User: The target is SsrA-binding protein from a Chloroflexota bacterium.

Target sequence: MTFARNRKAYYDYEILDKFEAGIVLNGPEIKSIRNSNLSIAESRVLVNKGEAWLVGCHVAEYKFDSNTEAYDPIRDRKLLLHKKQIEKLSGARTQKGLTIVPLSVYMKRNFIKIEIALARGKKKYDKRASIKEKDSNRSISRVLKSKNK

Starting minibinder: SEEEYEELDEETLLYLANMAEQLVEVLEEDGPSEEDIKRMAEVFKKAHTKKERQQIIKEIETLADSEDETVKIFIKYLQ

Co-folded model of the target and the binder:
């Protein structure tokens, strides 16, 4: 079951590689996501110091009668990825014009997963192809879906 | 003892169990440094309530070798 899809990503970007990750979530967020009360279209994945983070993902607060707990619907959320996957993403981040965007959030077996993608903005590639392109299409193209997670 | 207040519902319990499984797999794969373990534990501590953290620890202890030094360090800092 899919809880959110970033349909605009396929329109705005060329998708180069895809990865599946876990997300570190708390109880209220799990409930909101299971009700599809989240938005991923404006979010991005950042990789820093061997860690991957989902930034800018809005998850609506599940309980409005909460009175003392501060809920941050846009908090940064750590992604659980294997070291090999992090290394592939880190290597790709050094290339100009590449970004990492979420594609979908879904249920797999008993927990919530997120599919993320290494992507290139389409508007940045519109006419200068023939000049020279020695690394935009093939440098990271071998990065494949590693095994499960 | 702690379940008579805000017990974690079944959806949350199942998710925390699956998350702990993924976390143990990540922790054991490449033997992270003690500094990396501390940083990951701080992330979990900031993200979860005390009840959620206690449940995560319970699940980790079920899944991992009790003598695993990486797991021991993580639990120490998550508490």
């Amino acid at each position: 079951m899919t809880f959110a899809r970033n349909r605009k990503a396929y329109y705005d970007y060329e998708i180069l590689d895809k990865f599946e990750a876990g997300i570190v979530l708390n109880g209220p967020e799990i409930k909101s996501i299971r009700n599809s009360n989240l938005s991923i279209a404006e979010s991005r994945v950042l990789v820093n110091k061997g860690e991957a983070w989902l930034v800018g993902c809005h998850v609506a607060e599940y309980k409005f009668d909460s009175n003392t707990e501060a809920y941050d619907p846009i908090r940064d959320r750590k992604l659980l990825l294997h070291k090999k996957q992090i290394e592939k993403l880190s290597g790709a981040r050094t290339q100009k014009g590449l970004t990492i965007v979420p594609l979908s959030v879904y249920m797999k077996r008993n927990f919530i997963k997120i599919e993320i993608a290494l992507a290139r903005g389409k508007k940045k590639y519109d006419k200068r192809a023939s000049i020279k392109e020695k690394d935009s299409n093939r440098s990271i193209s071998r990065v494949l879906k590693s095994k499960n997670k | 003892s702690e379940e008579e207040y805000e017990e974690l519902d079944e959806e949350t319990l199942l998710y925390l169990a699956n998350m702990a499984e993924q976390l143990v797999e990540v922790l054991e794969e490449d033997g992270p440094s003690e500094e990396d373990i501390k940083r990951m534990a701080e992330v979990f501590k900031k993200a979860h309530t005390k009840k959620e953290r206690q449940q995560i620890i319970k699940e980790i202890e079920t899944l991992a070798d009790s003598e695993d030094e990486t797991v021991k360090i993580f639990i120490k800092y998550l508490q």

All structures and outcomes discussed here are predicted by a model, not measured in experiments.

How does a candidate with the binder replacements Y15P, E29G and E52I fare?

Advisor: It is strongly disfavored by the calculation. In the starting design, Y15 lies against target L25, I30 and I112 and hydrogen-bonds to the I23 backbone, while E29 engages target H82 and E52 meets N26 and G27. The candidate has no reliable placement. Proline and glycine could both destabilize the first helix, but the replacements cannot be judged separately.

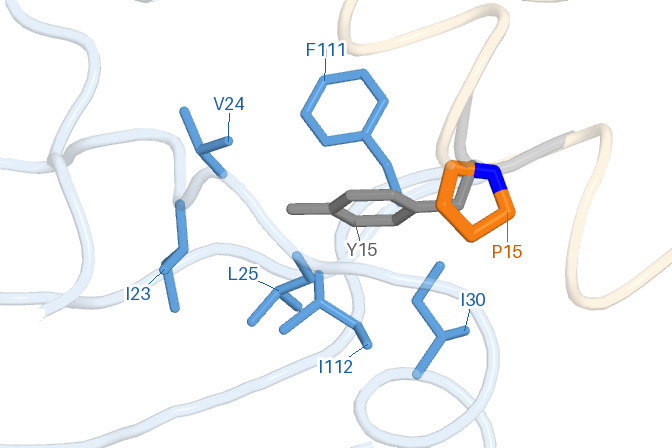
Y15P laid onto the baseline pose near target I23, L25 and I30, with the old side chain gray, the new one orange and target residues blue. Dashes in these pictures mark polar contacts in a single prediction; only those that persist from model to model count as bonds in the text.

User: What about A47K, in the second helix?

Advisor: It falls far behind in the prediction. The backbone of A47 hydrogen-bonds to target N26, and with lysine the model cannot settle on a pose. There may be too little room for a long, charged side chain.

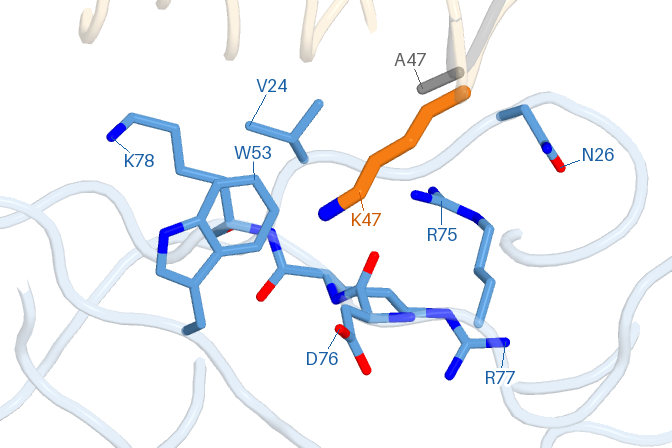
A47K overlaid on the baseline pose near target V24, N26 and R75.

User: And D30P, V43N and E52T together?

Advisor: A much weaker binder is expected, with no dependable pose. D30 had rested against target K83, V43 against W53 and K78, and E52 against N26. Putting polar asparagine beside tryptophan could be costly, as could a helical proline, though neither is tested alone.

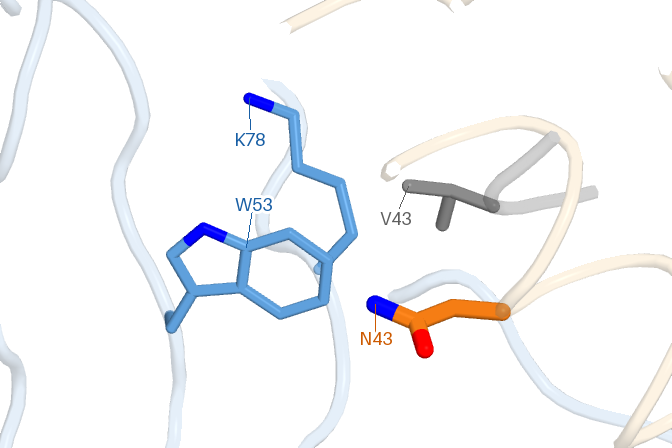
V43N with target W53 and K78.

User: What do E11D, V26E and E29K do?

Advisor: The calculation heavily disfavors them and leaves the binding mode uncertain. In the baseline, E11 reaches target R34, V26 grazes L81 and E29 hydrogen-bonds to H82. A charge beside the target's leucine is one possible problem among these changes.

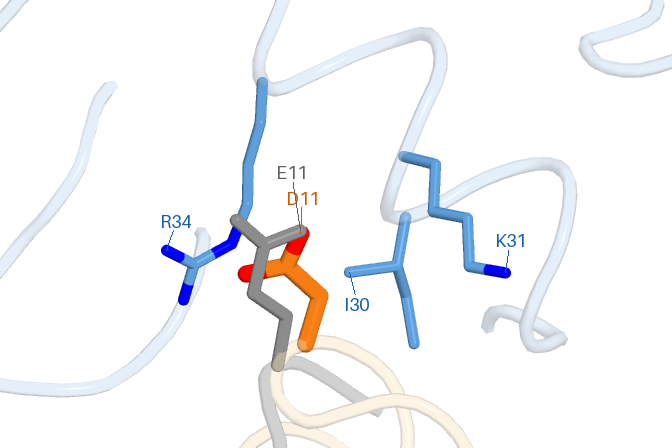
E11D superimposed on the baseline pose near target K31 and R34.

User: How does T12V, in the first helix, compare?

Advisor: It comes out ahead and becomes the baseline. Threonine only brushed target G27, I30 and K31, whereas valine sits against G27 and K31, and binder D9 gains contact with K31. Exchanging a hydroxyl for a methyl probably suits the nonpolar stem of that lysine.

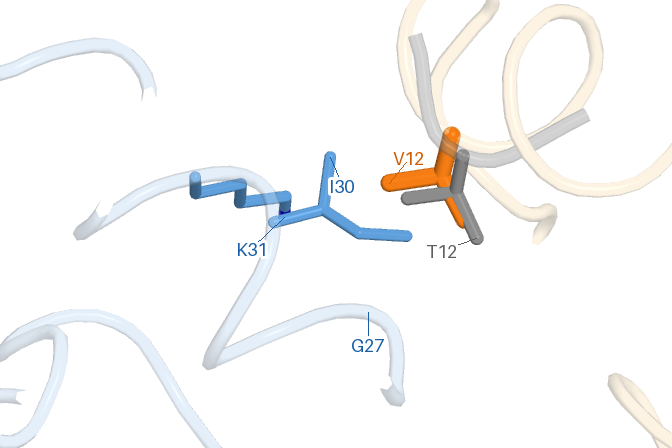
T12V beside target G27, I30 and K31.

User: What happens with D30Y?

Advisor: The prediction is essentially unchanged, so D30 stays. Aspartate touches target H82 and K83 and hydrogen-bonds to the K83 backbone. Tyrosine makes no lasting contact, but binder E29 picks up a bond to that backbone, which may compensate.

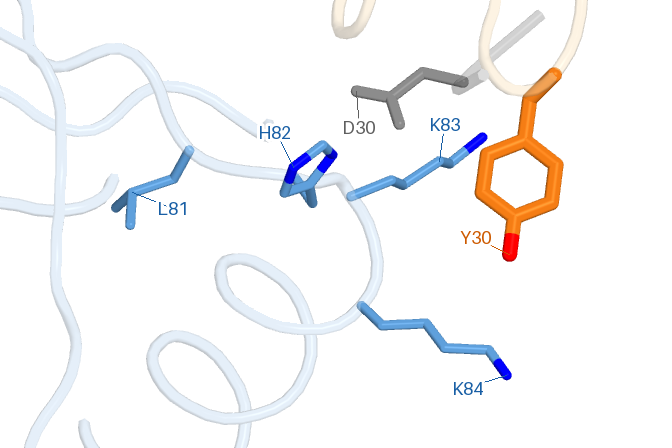
D30Y near target H82 and K83.

User: And D36E, in the second helix?

Advisor: This is expected to be a stronger binder, and it is carried forward. D36 had no consistent contact, while E36 forms a salt bridge with target K83. The extra methylene apparently brings the same charge within reach.

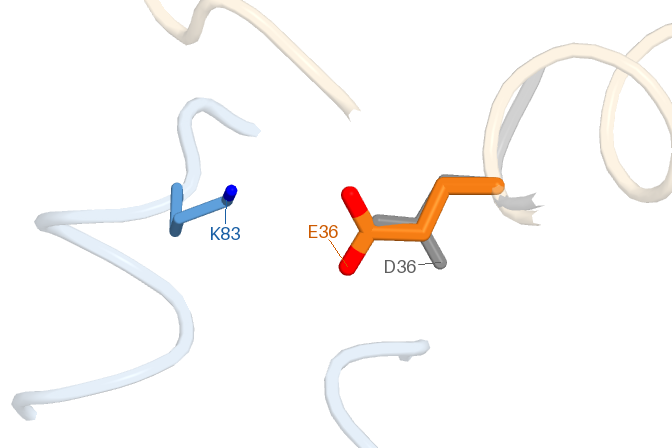
D36E with target K83.

User: What about combining E29K, D30N and E36D?

Advisor: The combination comes out behind. K29 loses the hydrogen bond to target H82, as does N30, although N30 bonds to the backbones of L81 and K83. D36 gives up the K83 salt bridge, undoing the previous gain. Removing negative charge near this basic patch plausibly contributes.

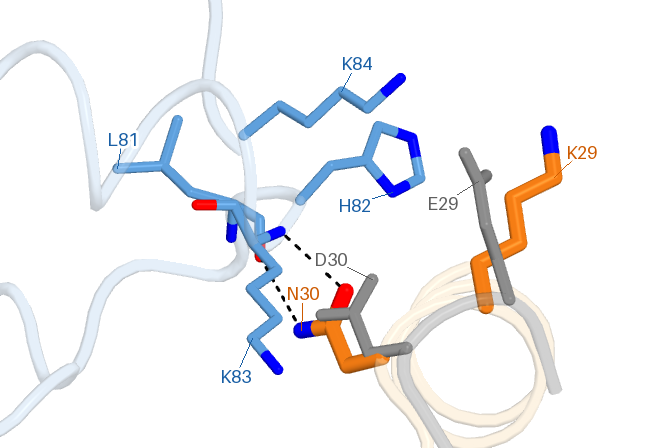
D30N and E29K near target L81, H82 and K83.

User: How do L23A and E25I fare?

Advisor: They are disfavored by a wide margin. L23 had lightly touched target L80, which alanine does not, and I25 keeps only a trace of the contact E25 made with H82. Binder Q22, E36 and M40 also lose contacts, with target K113, K83 and L80 respectively, suggesting a broader shift in fit.

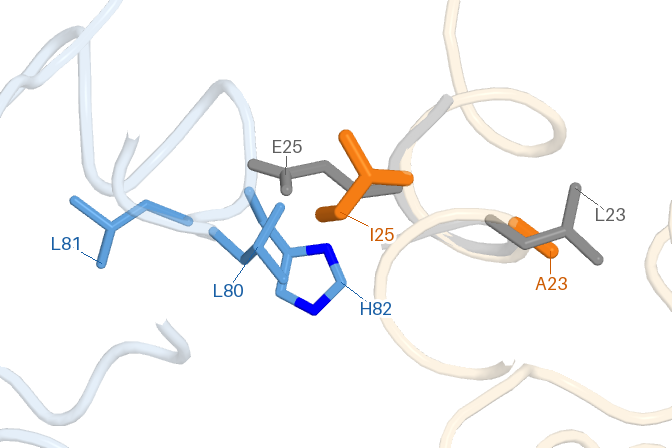
E25I and L23A near target L80, L81 and H82, with the old binder laid onto the new pose.

User: What is the result for E11R with L14F?

Advisor: Predicted binding is far weaker, and no trustworthy pose emerges. E11 had lain against target R34, so arginine could bring like charges together. L14 had no regular target contact, and the part played by phenylalanine is unknown.

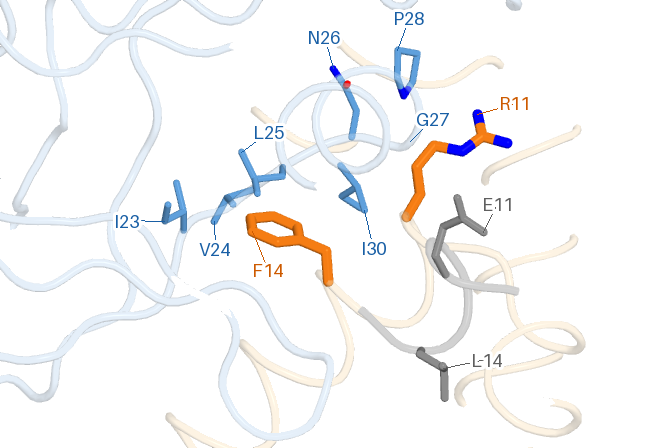
E11R and L14F laid onto the baseline pose near target L25, G27 and I30.

User: And P32E, in the loop after the first helix?

Advisor: It lands far behind in the prediction. Proline only skimmed target K83, and glutamate finds no partner. Contacts also vanish between binder M19 and target V24, D30 and H82, and M40 and L80. Proline may hold the turn that positions both helices.

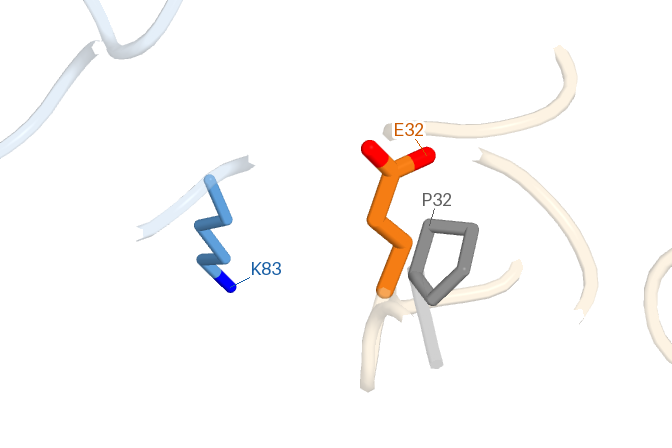
P32E near target K83.

User: What does M19R do?

Advisor: The calculation strongly disfavors it. Methionine lies against target V24, and the arginine candidate cannot be placed with confidence. This nonpolar surface probably accommodates a charge poorly.

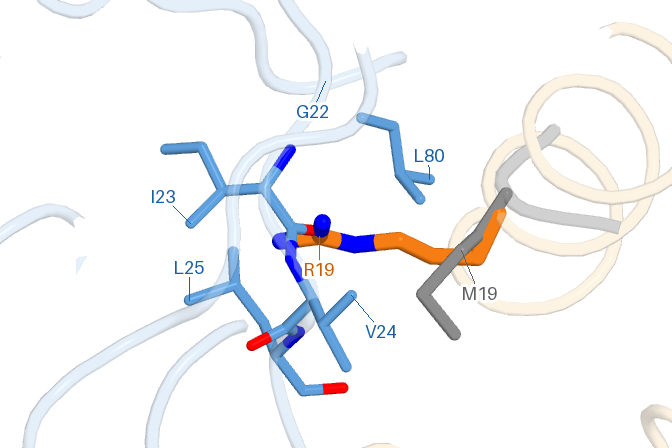
M19R overlaid on the baseline pose near target V24, L25 and L80.

User: How about H48Y, in the loop after the second helix?

Advisor: It is expected to be a weaker binder. Tyrosine keeps histidine's hydrogen bond to the target L25 backbone and extends its contact from N26 to V24 and L25. However, binder A47 and E52 lose their bonds to target N26 and G27, which may outweigh that gain.

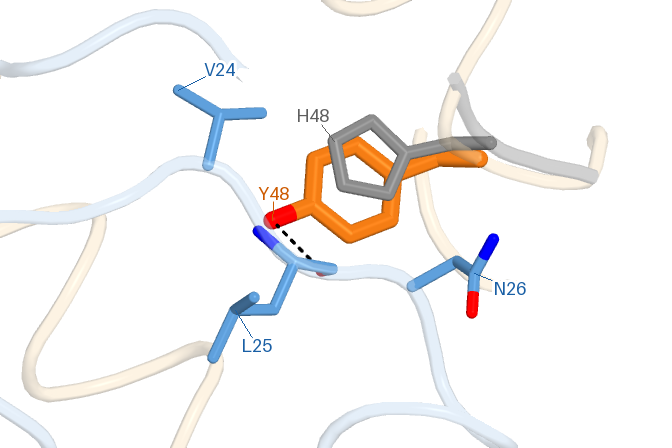
H48Y with target V24, L25 and N26.

User: What about V26I and E29Q?

Advisor: The pair is favored by the calculation and joins the baseline. Valine had only grazed target L81 and H82, while isoleucine nestles against L80 and L81. Q29 stays against H82 without glutamate's hydrogen bond. Better nonpolar packing is a plausible cause, though neither replacement is isolated.

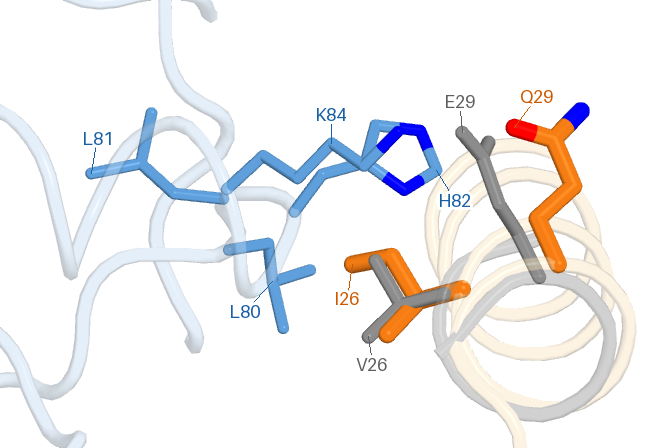
V26I and E29Q beside target L80, L81 and H82.

User: And Q22M, F44L and H48F?

Advisor: Together they come out ahead, giving a new baseline. M22 trades glutamine's hydrogen bond to target K113 for contact with G22, while keeping L80 and F111. L44 retains target V24 but leaves L80, and F48 leans on L25 without histidine's hydrogen bond. Binder Y15 gains a bond to the L25 backbone and L23 settles against L80, although V12 loses its contacts and Y15 leaves I112. The central nonpolar fit may improve, but the credit belongs to the set.

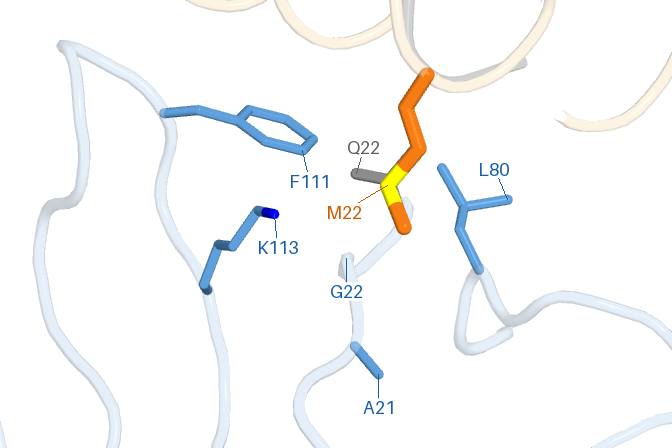
Q22M near target G22, L80, F111 and K113.

User: How do D30N and F48L compare with that?

Advisor: They fall behind in the prediction. N30 still touches target K83 but loses aspartate's hydrogen bonds to H82 and the K83 backbone. L48 contacts target N26 instead of L25. The salt bridge from binder E36 and the Y15 bond to the L25 backbone also disappear, and these losses may outweigh the nonpolar contacts regained elsewhere.

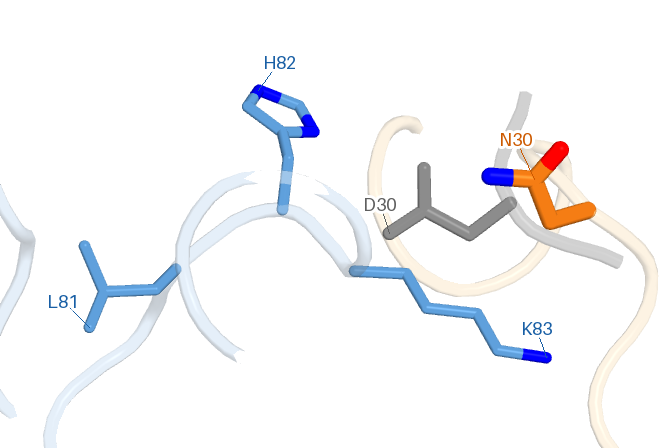
D30N beside target L81, H82 and K83.

User: What happens with Y15L?

Advisor: A much weaker binder is expected. Tyrosine hydrogen-bonds to the backbones of target I23 and L25 and touches L25, I30 and F111. Leucine keeps only I30, and binder D9, M40 and L44 lose contacts too. The site seems to need the ring's reach and its hydroxyl, beyond simple hydrophobicity.

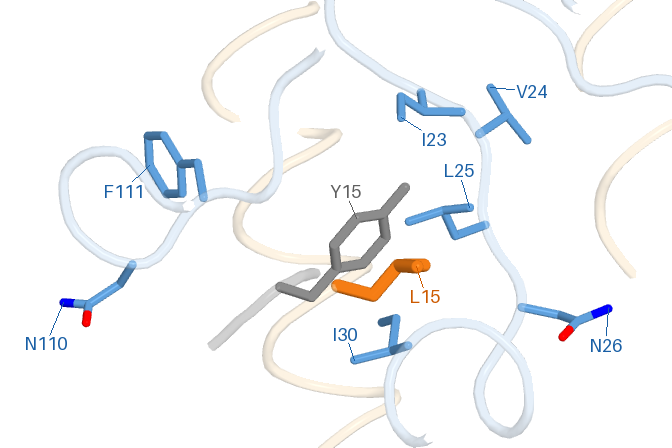
Y15L among target I23, L25, I30 and F111.

User: What about L14A, I26Y and P32F?

Advisor: This candidate is sharply disfavored. A14 loses a faint contact with target N110. Y26 hydrogen-bonds to the target L81 backbone but gives up L80, and F32 rests against K83. The new contacts do not explain so large a drop, though losing the loop proline may matter again.

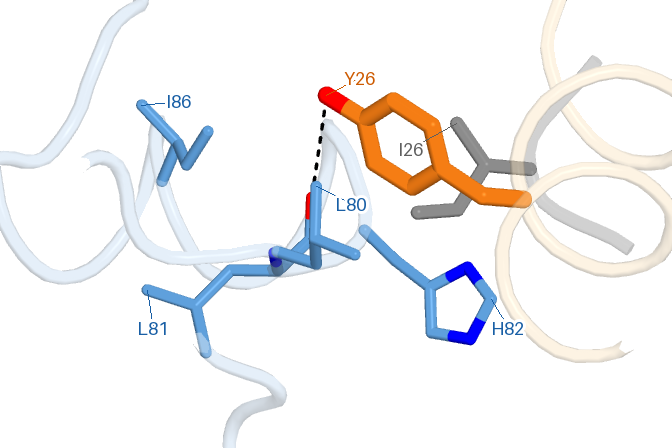
I26Y near target L80, L81 and H82.

User: And I26R, A47L and F48L?

Advisor: They come out far behind, without a credible pose. I26 had fitted against target L80 and L81, F48 against L25, and A47 lay just within reach of V24, L25, N26 and R75. A charge at 26 or crowding at 47 would be consistent with earlier candidates, but the causes cannot be separated.

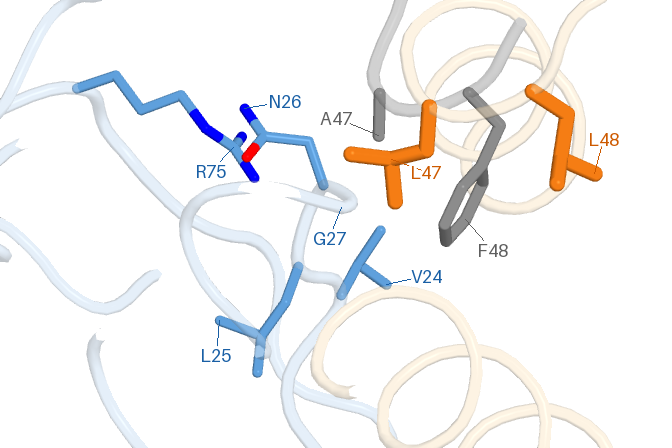
A47L and F48L superimposed on the baseline pose near target V24, L25 and N26.

User: Which design is best overall?

Advisor: It is the baseline carrying T12V, Q22M, V26I, E29Q, D36E, F44L and H48F. It comes out far ahead of the start in the prediction, with a confidently modelled interface.

Its sequence is: SEEEYEELDEEVLLYLANMAEMLVEILEQDGPSEEEIKRMAEVLKKAFTKKERQQIIKEIETLADSEDETVKIFIKYLQ

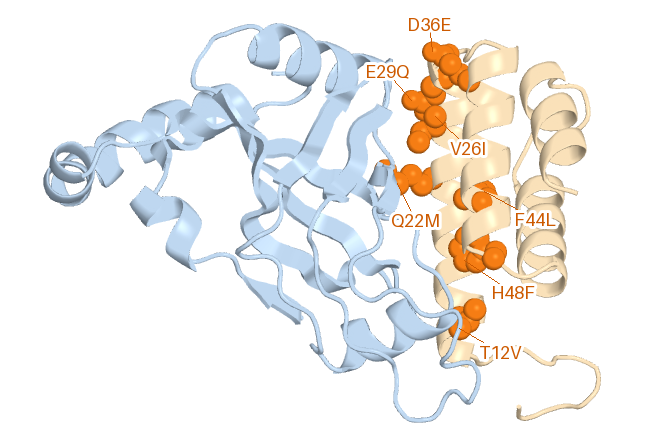
The whole final complex, with the target pale blue, the binder pale orange and side chains that differ from the start as orange spheres.

User: What does this target want from a binder?

Advisor: The predictions favor a nonpolar center anchored by tyrosine at binder position 15, which bonds to the target I23 and L25 backbones. Binder M19, M22, L23, I26 and M40 cover the patch formed by target F111, L80 and L81. Binder V43 meets target W53 and K78, while L44 and F48 meet V24 and L25. Several of these residues arrived in groups, so their individual value is uncertain.

Around that center, the predictions favor complementary charges: binder D9 with target K31, E11 with R34, R39 with E51, and E36, longer than aspartate, with K83. Binder N18 hydrogen-bonds to the target R109 and N110 backbones, and Q29 and D30 meet H82, although position 30 also tolerates tyrosine. Valine is favored over threonine at 12, even though its contacts later fade.

The single replacements argue against leucine at 15, arginine at 19, glutamate in place of P32, lysine in place of the small A47, and tyrosine at 48. The combined ones suggest, less firmly, avoiding charge at 26, positive side chains facing target R34 or H82, and proline or glycine in the first helix.